The starting design is a 66-residue minibinder that lays its first and third helices against an NADPH-dependent FMN reductase-like domain-containing protein.

Target sequence: MKLHIITCSTRPGRIGPYVAKWFSEVAVQHGKFEVVPVDLAEFNLPVYDEPEHPIRQQYQHVHTKNWAASVSAADAYVFVTPEYNFGPPPSLLNALNYVYKEWNYKPAGIVSYGGISGGLRSAQILKQTLTTLKIMPMMEAVAIQNVSTLISEHKQFMPSEHHTSSAVTMLNELYKWAQALKTLR

Starting binder sequence: GRITKSEFYDRIRELARTSRTLDEFRARVRRLAEALAARGDGPFLRNLDYYQSIADAIFRRAARRR

Structure prediction before any mutation:
């Protein structure tokens, strides 16, 4: 089963890739999934520009077709997301809007990061959007408080023990749901 | 067209199974990224350090299971 670990921030100077690299390494060692790191920034999605409703899958633009193919290939997702003004980044909401059926009947875990909240406000808002896409969000999650203090001078995320144990707990549950939901696809 | 991330990592997993050493594996991953860049699919070479770090973890896990 394929797990896509999506770096959701796209701005210059973002921290997301360092967190996603750590989580991808944990997921590889966990060993239940075929890990696929996906950097949303590489897809260069403009603000939503498709003329037809995404449920029709009549995509006009190459950037949409590329994104649809990436989303379709996964059996499960992990969204590695910051909290911008209490919410998910606009880039993630935009990417979620681009396709519909490609998301359906797949579970997702959330690795949120930020300041004191650990990105938890962003994570809760994201769960609402995920359910409309027929994505099952996991209750088990990773929340990284004060993430800027955990980035070394060598651009590595420096986890505590509880970050890694939370990641393994989330991956265990995600695998159960990925197996169950695949029977519906 | 260009290959998906999933297709790239399928090739990485195959290389991990068929490479005897980490050095051989890294050289083969670099050659794959270079071949893709020559066809106009440049992100894998441009970001090779990032892709290689995850690829190394895949190789090491495959090697331990042998």
């Amino acid at each position: 089963m394929k797990l896509h670990i999506i770096t959701c921030s796209t701005r210059p100077g973002r921290i997301g890739p360092y967190v996603a690299k750590w989580f991808s390494e944990v997921a590889v060692q966990h060993g239940k999934f075929e890990v696929v790191p996906v950097d949303l920034a590489e897809f260069n999605l403009p603000v939503y520009d498709e003329p037809e409703h995404p449920i029709r899958q009549q995509y006009q633009h190459v950037h949409t077709k590329n994104w649809a193919a990436s989303v379709s290939a996964a059996d499960a997702y992990v969204f590695v997301t910051p909290e911008y003004n209490f919410g998910p980044p606009p880039s993630l909401l935009n990417a979620l809007n681009y396709v519909y059926k490609e998301w359906n009947y797949k579970p997702a875990g959330i690795v949120s990061y930020g300041g004191i909240s650990g990105g938890l406000r962003s994570a809760q808002i994201l769960k609402q959007t995920l359910t409309t896409l027929k994505i099952m969000p996991m209750m088990e999650a990773v929340a990284i408080q004060n993430v800027s203090t955990l980035i070394s001078e060598h651009k590595q995320f420096m986890p505590s023990e509880h970050h890694t144990s939370s990641a393994v707990t989330m991956l265990n549950e995600l695998y159960k749901w990925a197996q169950a939901l695949k029977t519906l696809r | 067209g260009r290959i998906t991330k999933s297709e790239f990592y399928d090739r990485i997993r195959e290389l991990a199974r068929t490479s005897r050493t980490l050095d051989e594996f890294r050289a083969r991953v670099r050659r794959l990224a270079e071949a893709l860049a020559a066809r106009g699919d440049g992100p894998f070479l441009r970001n090779l350090d990032y892709y290689q770090s995850i690829a190394d973890a895949i190789f090491r896990r495959a090697a331990r299971r042998r």

The binder's helix 1 lies along target strands, meeting Lys2 and the stretch from Glu34 to Val38. Helix 3 runs from the target's Glu42, past Pro37, to a helix carrying Lys21, Val28 and Gln29. Every structure and effect on binding here is computed, not measured. Each round makes replacements in the parent, the best binder so far.

What does Ile58→Tyr do to the interaction with the target? It is predicted to loosen it greatly. Ile58, in helix 3, rests on the target's Val28. Tyrosine keeps that contact, reaches the target's Val35 and hydrogen-bonds to its backbone, but the binder's Ile54 loses the target's Lys21. The larger ring may disturb how the helix sits.

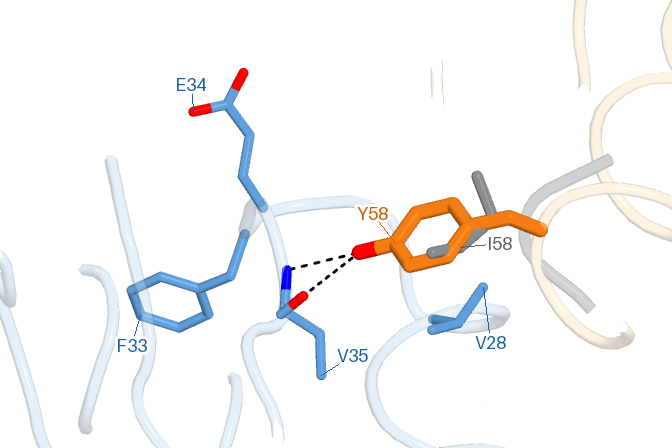
Ile58→Tyr near target Val28 and Val35, with the old side chain gray, the new one orange and target residues blue. These views use one predicted model apiece and draw its polar contacts as dashes; the discussion ignores those that don't recur across predictions.

Is the interaction likely to be reinforced by Asp10→Ser? No, the prediction has it badly undermined. Asp10, in helix 1, forms a salt bridge with the target's Lys2, which the neutral serine only grazes. The binder's Ser53 gains hydrogen bonds to target Lys21 and Glu25, but these apparently cannot make up for the charge pair.

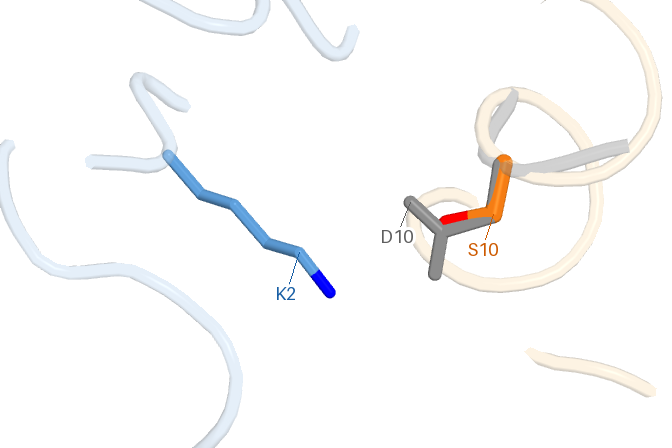
Asp10→Ser beside target Lys2.

With Arg61→Glu, is binding tightened or loosened? Loosened, going by the model. From helix 3, Arg61 lies against target Val28 and Gly31 and hydrogen-bonds to the backbone of Gln29. Glutamate is shorter, cannot donate that bond and hardly reaches the surface. The binder's Arg64 also loses its bond to the target's Gln29.

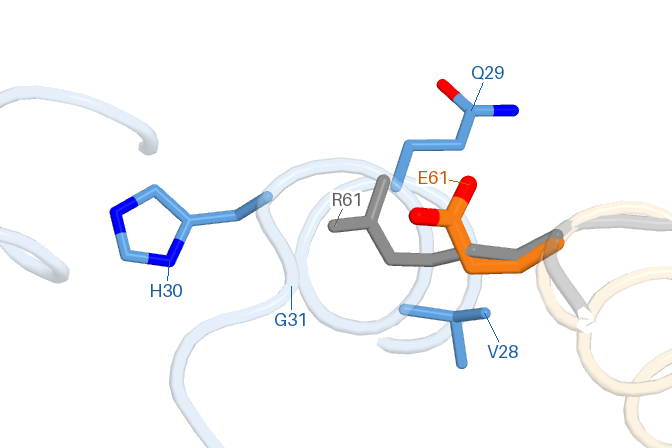
Arg61→Glu with target Val28, Gln29 and Gly31.

What does Tyr9→Ile do to the interaction? It is expected to weaken it severely. Tyr9, in helix 1, covers the target's Val36 and Pro37, and with isoleucine there is no reliable placement of the binder. Aromatic rings stack well on proline, and a shorter, branched side chain probably cannot fill that role.

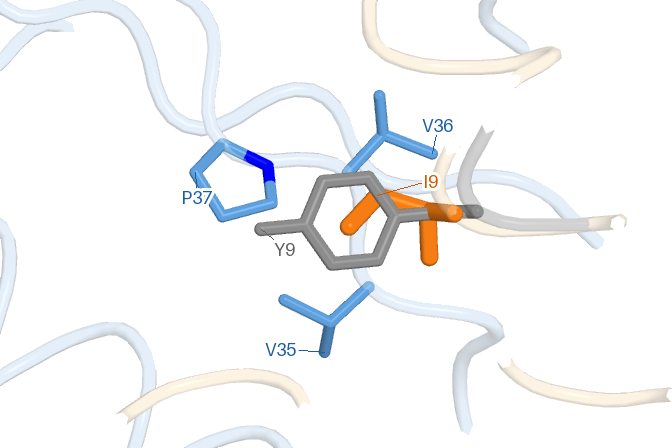
Tyr9→Ile laid onto the parent's pose, with target Val35, Val36 and Pro37.

Is Arg13→Phe likely to reinforce the interaction? No, it likely undermines it, and by a lot. Arg13, in helix 1, makes a salt bridge with the target's Glu34 and a hydrogen bond to the backbone of Val35. Phenylalanine can make neither, which may be why the model cannot settle on a bound arrangement.

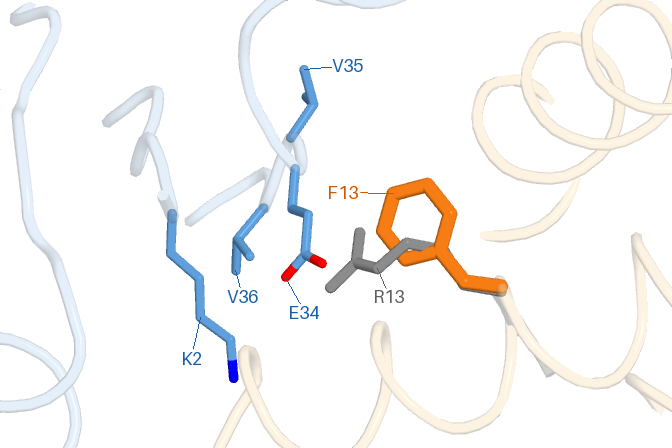
Arg13→Phe with target Lys2, Glu34 and Val35.

With Pro43→Val, is binding tightened or loosened? Tightened, as computed, and this design becomes the parent. Pro43, early in helix 3, only brushes the target's Glu42, whereas valine sits against it. Removing proline may also relax the local backbone. Yet binder residues Tyr50, Ile54 and Ala57 each lose a contact, so the contacts alone do not explain the gain.

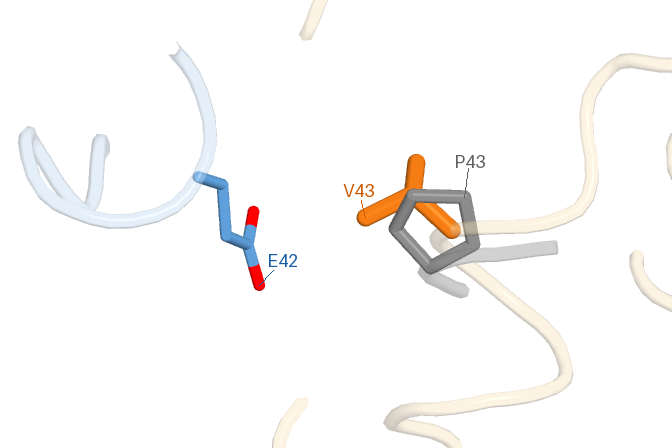
Pro43→Val beside target Glu42.

What do Lys5→Met, Ser6→Trp and Tyr9→Ile together do to the interaction? They loosen it sharply in the prediction. In helix 1, Lys5 lies on target Val38 and Phe43 and pairs with Glu42, Ser6 hydrogen-bonds to target Lys2, and Tyr9 covers target Val36 and Pro37. The variant has no dependable pose. Tyr9→Ile was already damaging alone, so we cannot judge the other two from this.

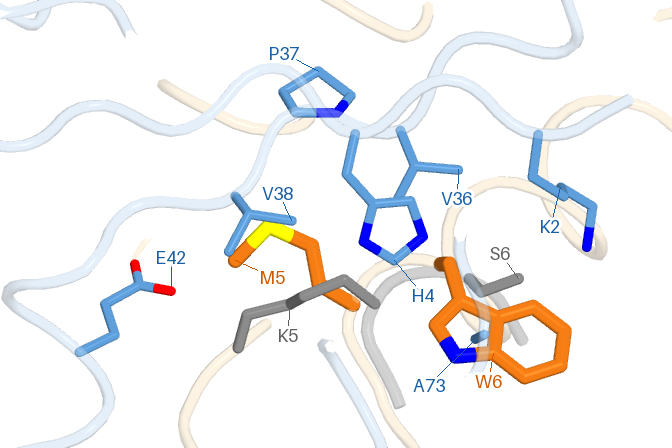
Lys5→Met and Ser6→Trp laid onto the parent's pose, with target Lys2, Val36, Val38 and Glu42.

Is the interaction likely to be reinforced by Arg64→Asp? No, it is likely left as is, and the parent stays. Arg64, near the end of helix 3, hydrogen-bonds to the target's Gln29, while aspartate makes no lasting contact. This peripheral bond seems to contribute little.

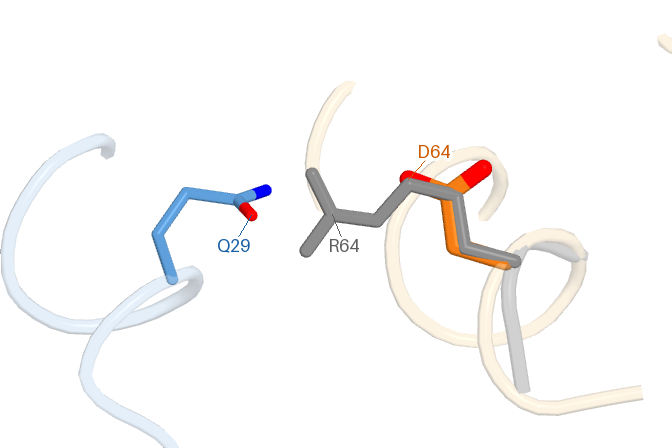
Arg64→Asp near target Gln29.

With Arg64→Met, is binding tightened or loosened? Seemingly neither, in the model. Methionine trades the hydrogen bond for a glancing touch on the target's Gln29, and the binder's Arg61 loses a bond to the backbone of target Val28. Again the positive charge looks dispensable, but there is no gain to keep.

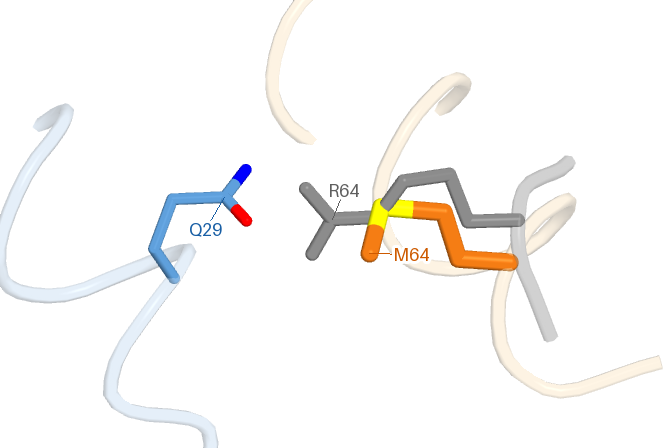
Arg64→Met near target Gln29.

What does Ser6→Ile do to the interaction? It is predicted to loosen it drastically. Ser6 sits against the target's Val36 while hydrogen-bonding to Lys2, and with isoleucine the binder finds no convincing position. Both larger residues tried here lack serine's hydroxyl and may crowd the strands, although only this round tests the position alone.

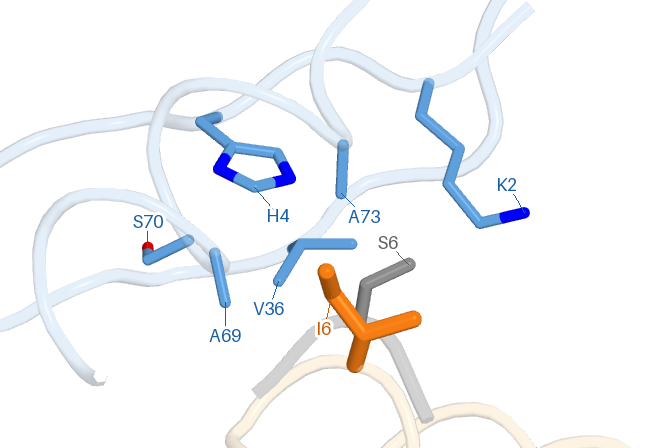
Ser6→Ile with target Lys2, His4 and Val36.

Is Arg64→Tyr likely to reinforce the interaction? No, it is expected to undermine it. Tyrosine gives up the bond to the target's Gln29 and finds no stable substitute. The binder's Ala57 regains the target's Val28, while Arg61 loses its bond to that residue's backbone. Aspartate and methionine shed bonds here at no clear cost, so the contacts leave this result unexplained.

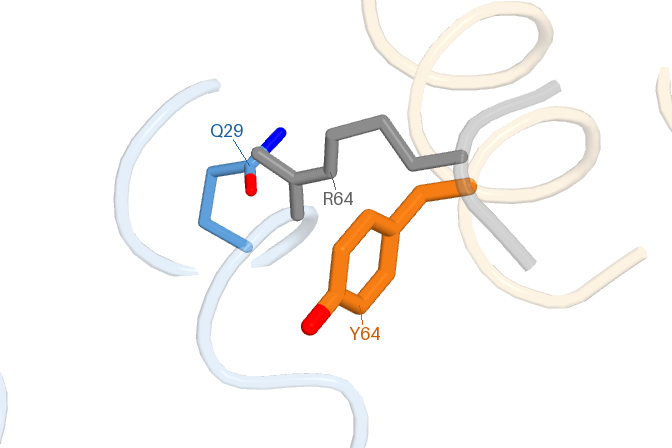
Arg64→Tyr near target Gln29.

With Lys5→His, Tyr9→Phe and Ala57→Leu, is binding tightened or loosened? Tightened, by the look of the prediction, and all three pass into the new parent. His5 keeps target Val38 and Phe43, with a hydrogen bond to Glu42 in place of the salt bridge. Phe9 holds the target's Pro37 but gives up Val36. Leu57, in helix 3, rests on target Glu25 and Val28, which alanine scarcely reached.

Elsewhere, the binder's Arg2 bonds to the backbone of target Glu42, and its Tyr50 engages target Pro17 and Lys21, while Arg61 loses some contact. Better surface coverage is a plausible cause, but no single replacement can take the credit.

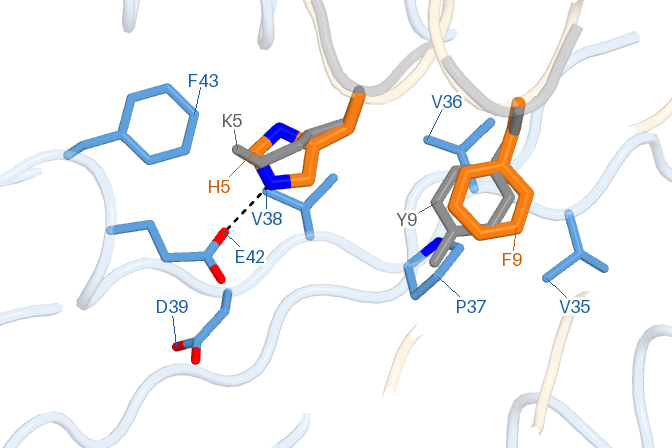
Lys5→His and Tyr9→Phe with target Pro37, Val38, Glu42 and Phe43.

What does Ala63→Glu do to the interaction? Nothing notable; it is predicted to hold, and the parent stays. Neither residue keeps up any contact with the target from this spot in helix 3, so the added charge presumably has nothing to act on.

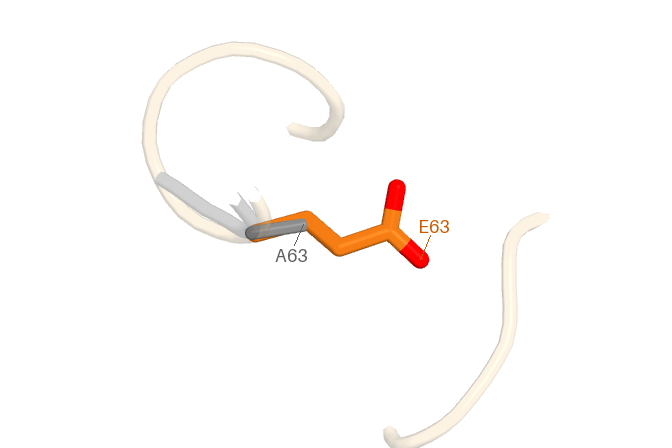
Ala63→Glu, with no target residue close enough to draw.

Is the interaction likely to be reinforced by Ile12→Val? No, it is likely unchanged, and isoleucine stays. Both side chains remain off the interface in helix 1. The binder's Arg61 regains its bond to the backbone of target Val28 as Tyr50 loses one to that of target Lys21, perhaps an even exchange.

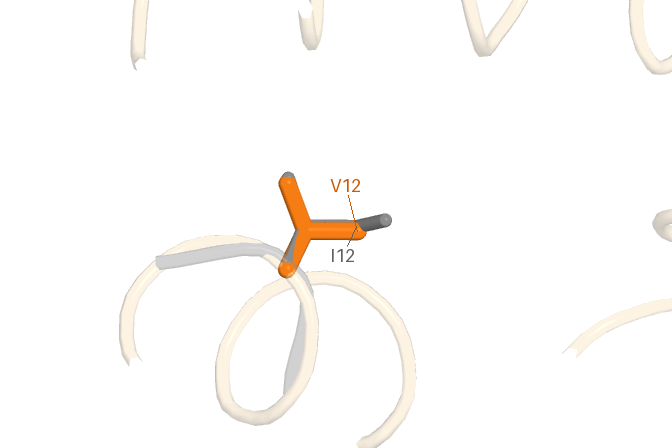
Ile12→Val, with no target residue near enough to show.

With His5→Phe, is binding tightened or loosened? Tightened, according to the model, and phenylalanine is carried forward. Histidine touches target Val38 and Phe43 and hydrogen-bonds to Glu42. Phenylalanine forgoes the bond but spreads over all three, plus Asp39. The binder's Tyr51 also loses its bond to the target's Glu42, while Arg46 gains a salt bridge there and Tyr50 bonds to the backbone of target Pro17. Position 5 seems to profit more from broad nonpolar contact than from a polar link.

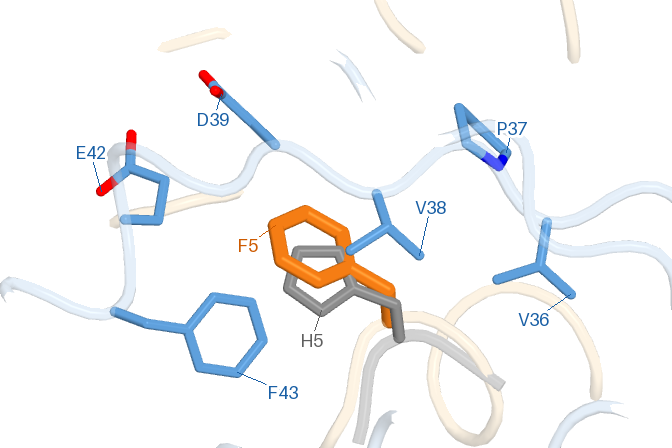
His5→Phe with target Val38, Asp39, Glu42 and Phe43.

What does Tyr50→Phe do to the interaction? Little, as far as the prediction shows, so tyrosine stays. Tyr50, in helix 3, lies on target Pro17 and Lys21 and hydrogen-bonds to the backbone of both. Phenylalanine lacks the hydroxyl and rests on target Lys21 and Pro37 instead. The ring's new contact may offset the lost bonds.

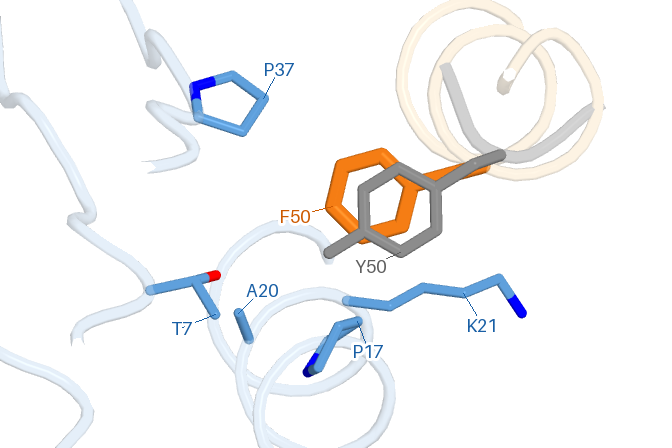
Tyr50→Phe with target Pro17, Lys21 and Pro37.

The best design overall carries Lys5→Phe, reached through histidine, along with Tyr9→Phe, Pro43→Val and Ala57→Leu. Its interface is modelled with confidence, and it is predicted to bind far better than the start.

Final binder sequence: GRITFSEFFDRIRELARTSRTLDEFRARVRRLAEALAARGDGVFLRNLDYYQSIADLIFRRAARRR

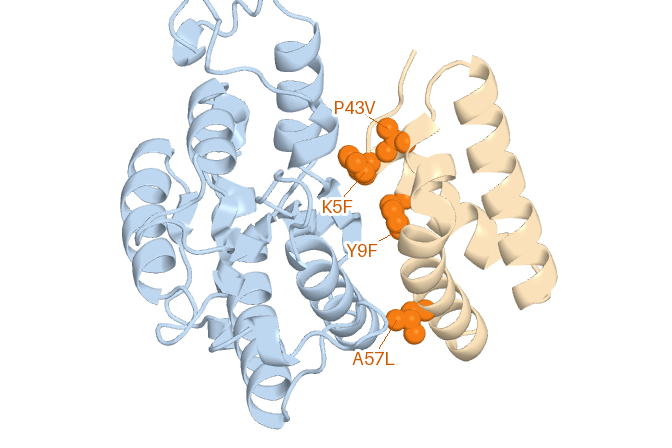
The final complex, with the target pale blue, the binder pale orange and side chains that differ from the start as orange spheres.

So what does this target want from a binder? In helix 1, the predictions favor phenylalanine at position 5, over target Val38 and Phe43, and an aromatic ring at 9, on target Pro37. Alongside these they favor a small, polar Ser6 and an acidic Asp10 facing the target's Lys2, and Arg13 reaching its Glu34 and Val35 backbone.

In helix 3, they favor valine over proline at 43, beside the target's Glu42, and accept either tyrosine or phenylalanine at 50. Around the target's Val28 they favor Ile58 and the long, hydrogen-bonding Arg61, with Leu57 supported only as part of a combination.

Binder positions 12, 63 and 64 offered no predicted gain. The predictions argue against added bulk at 6 or 58, isoleucine at 9, tyrosine at 64, and giving up the native charges at 10, 13 and 61.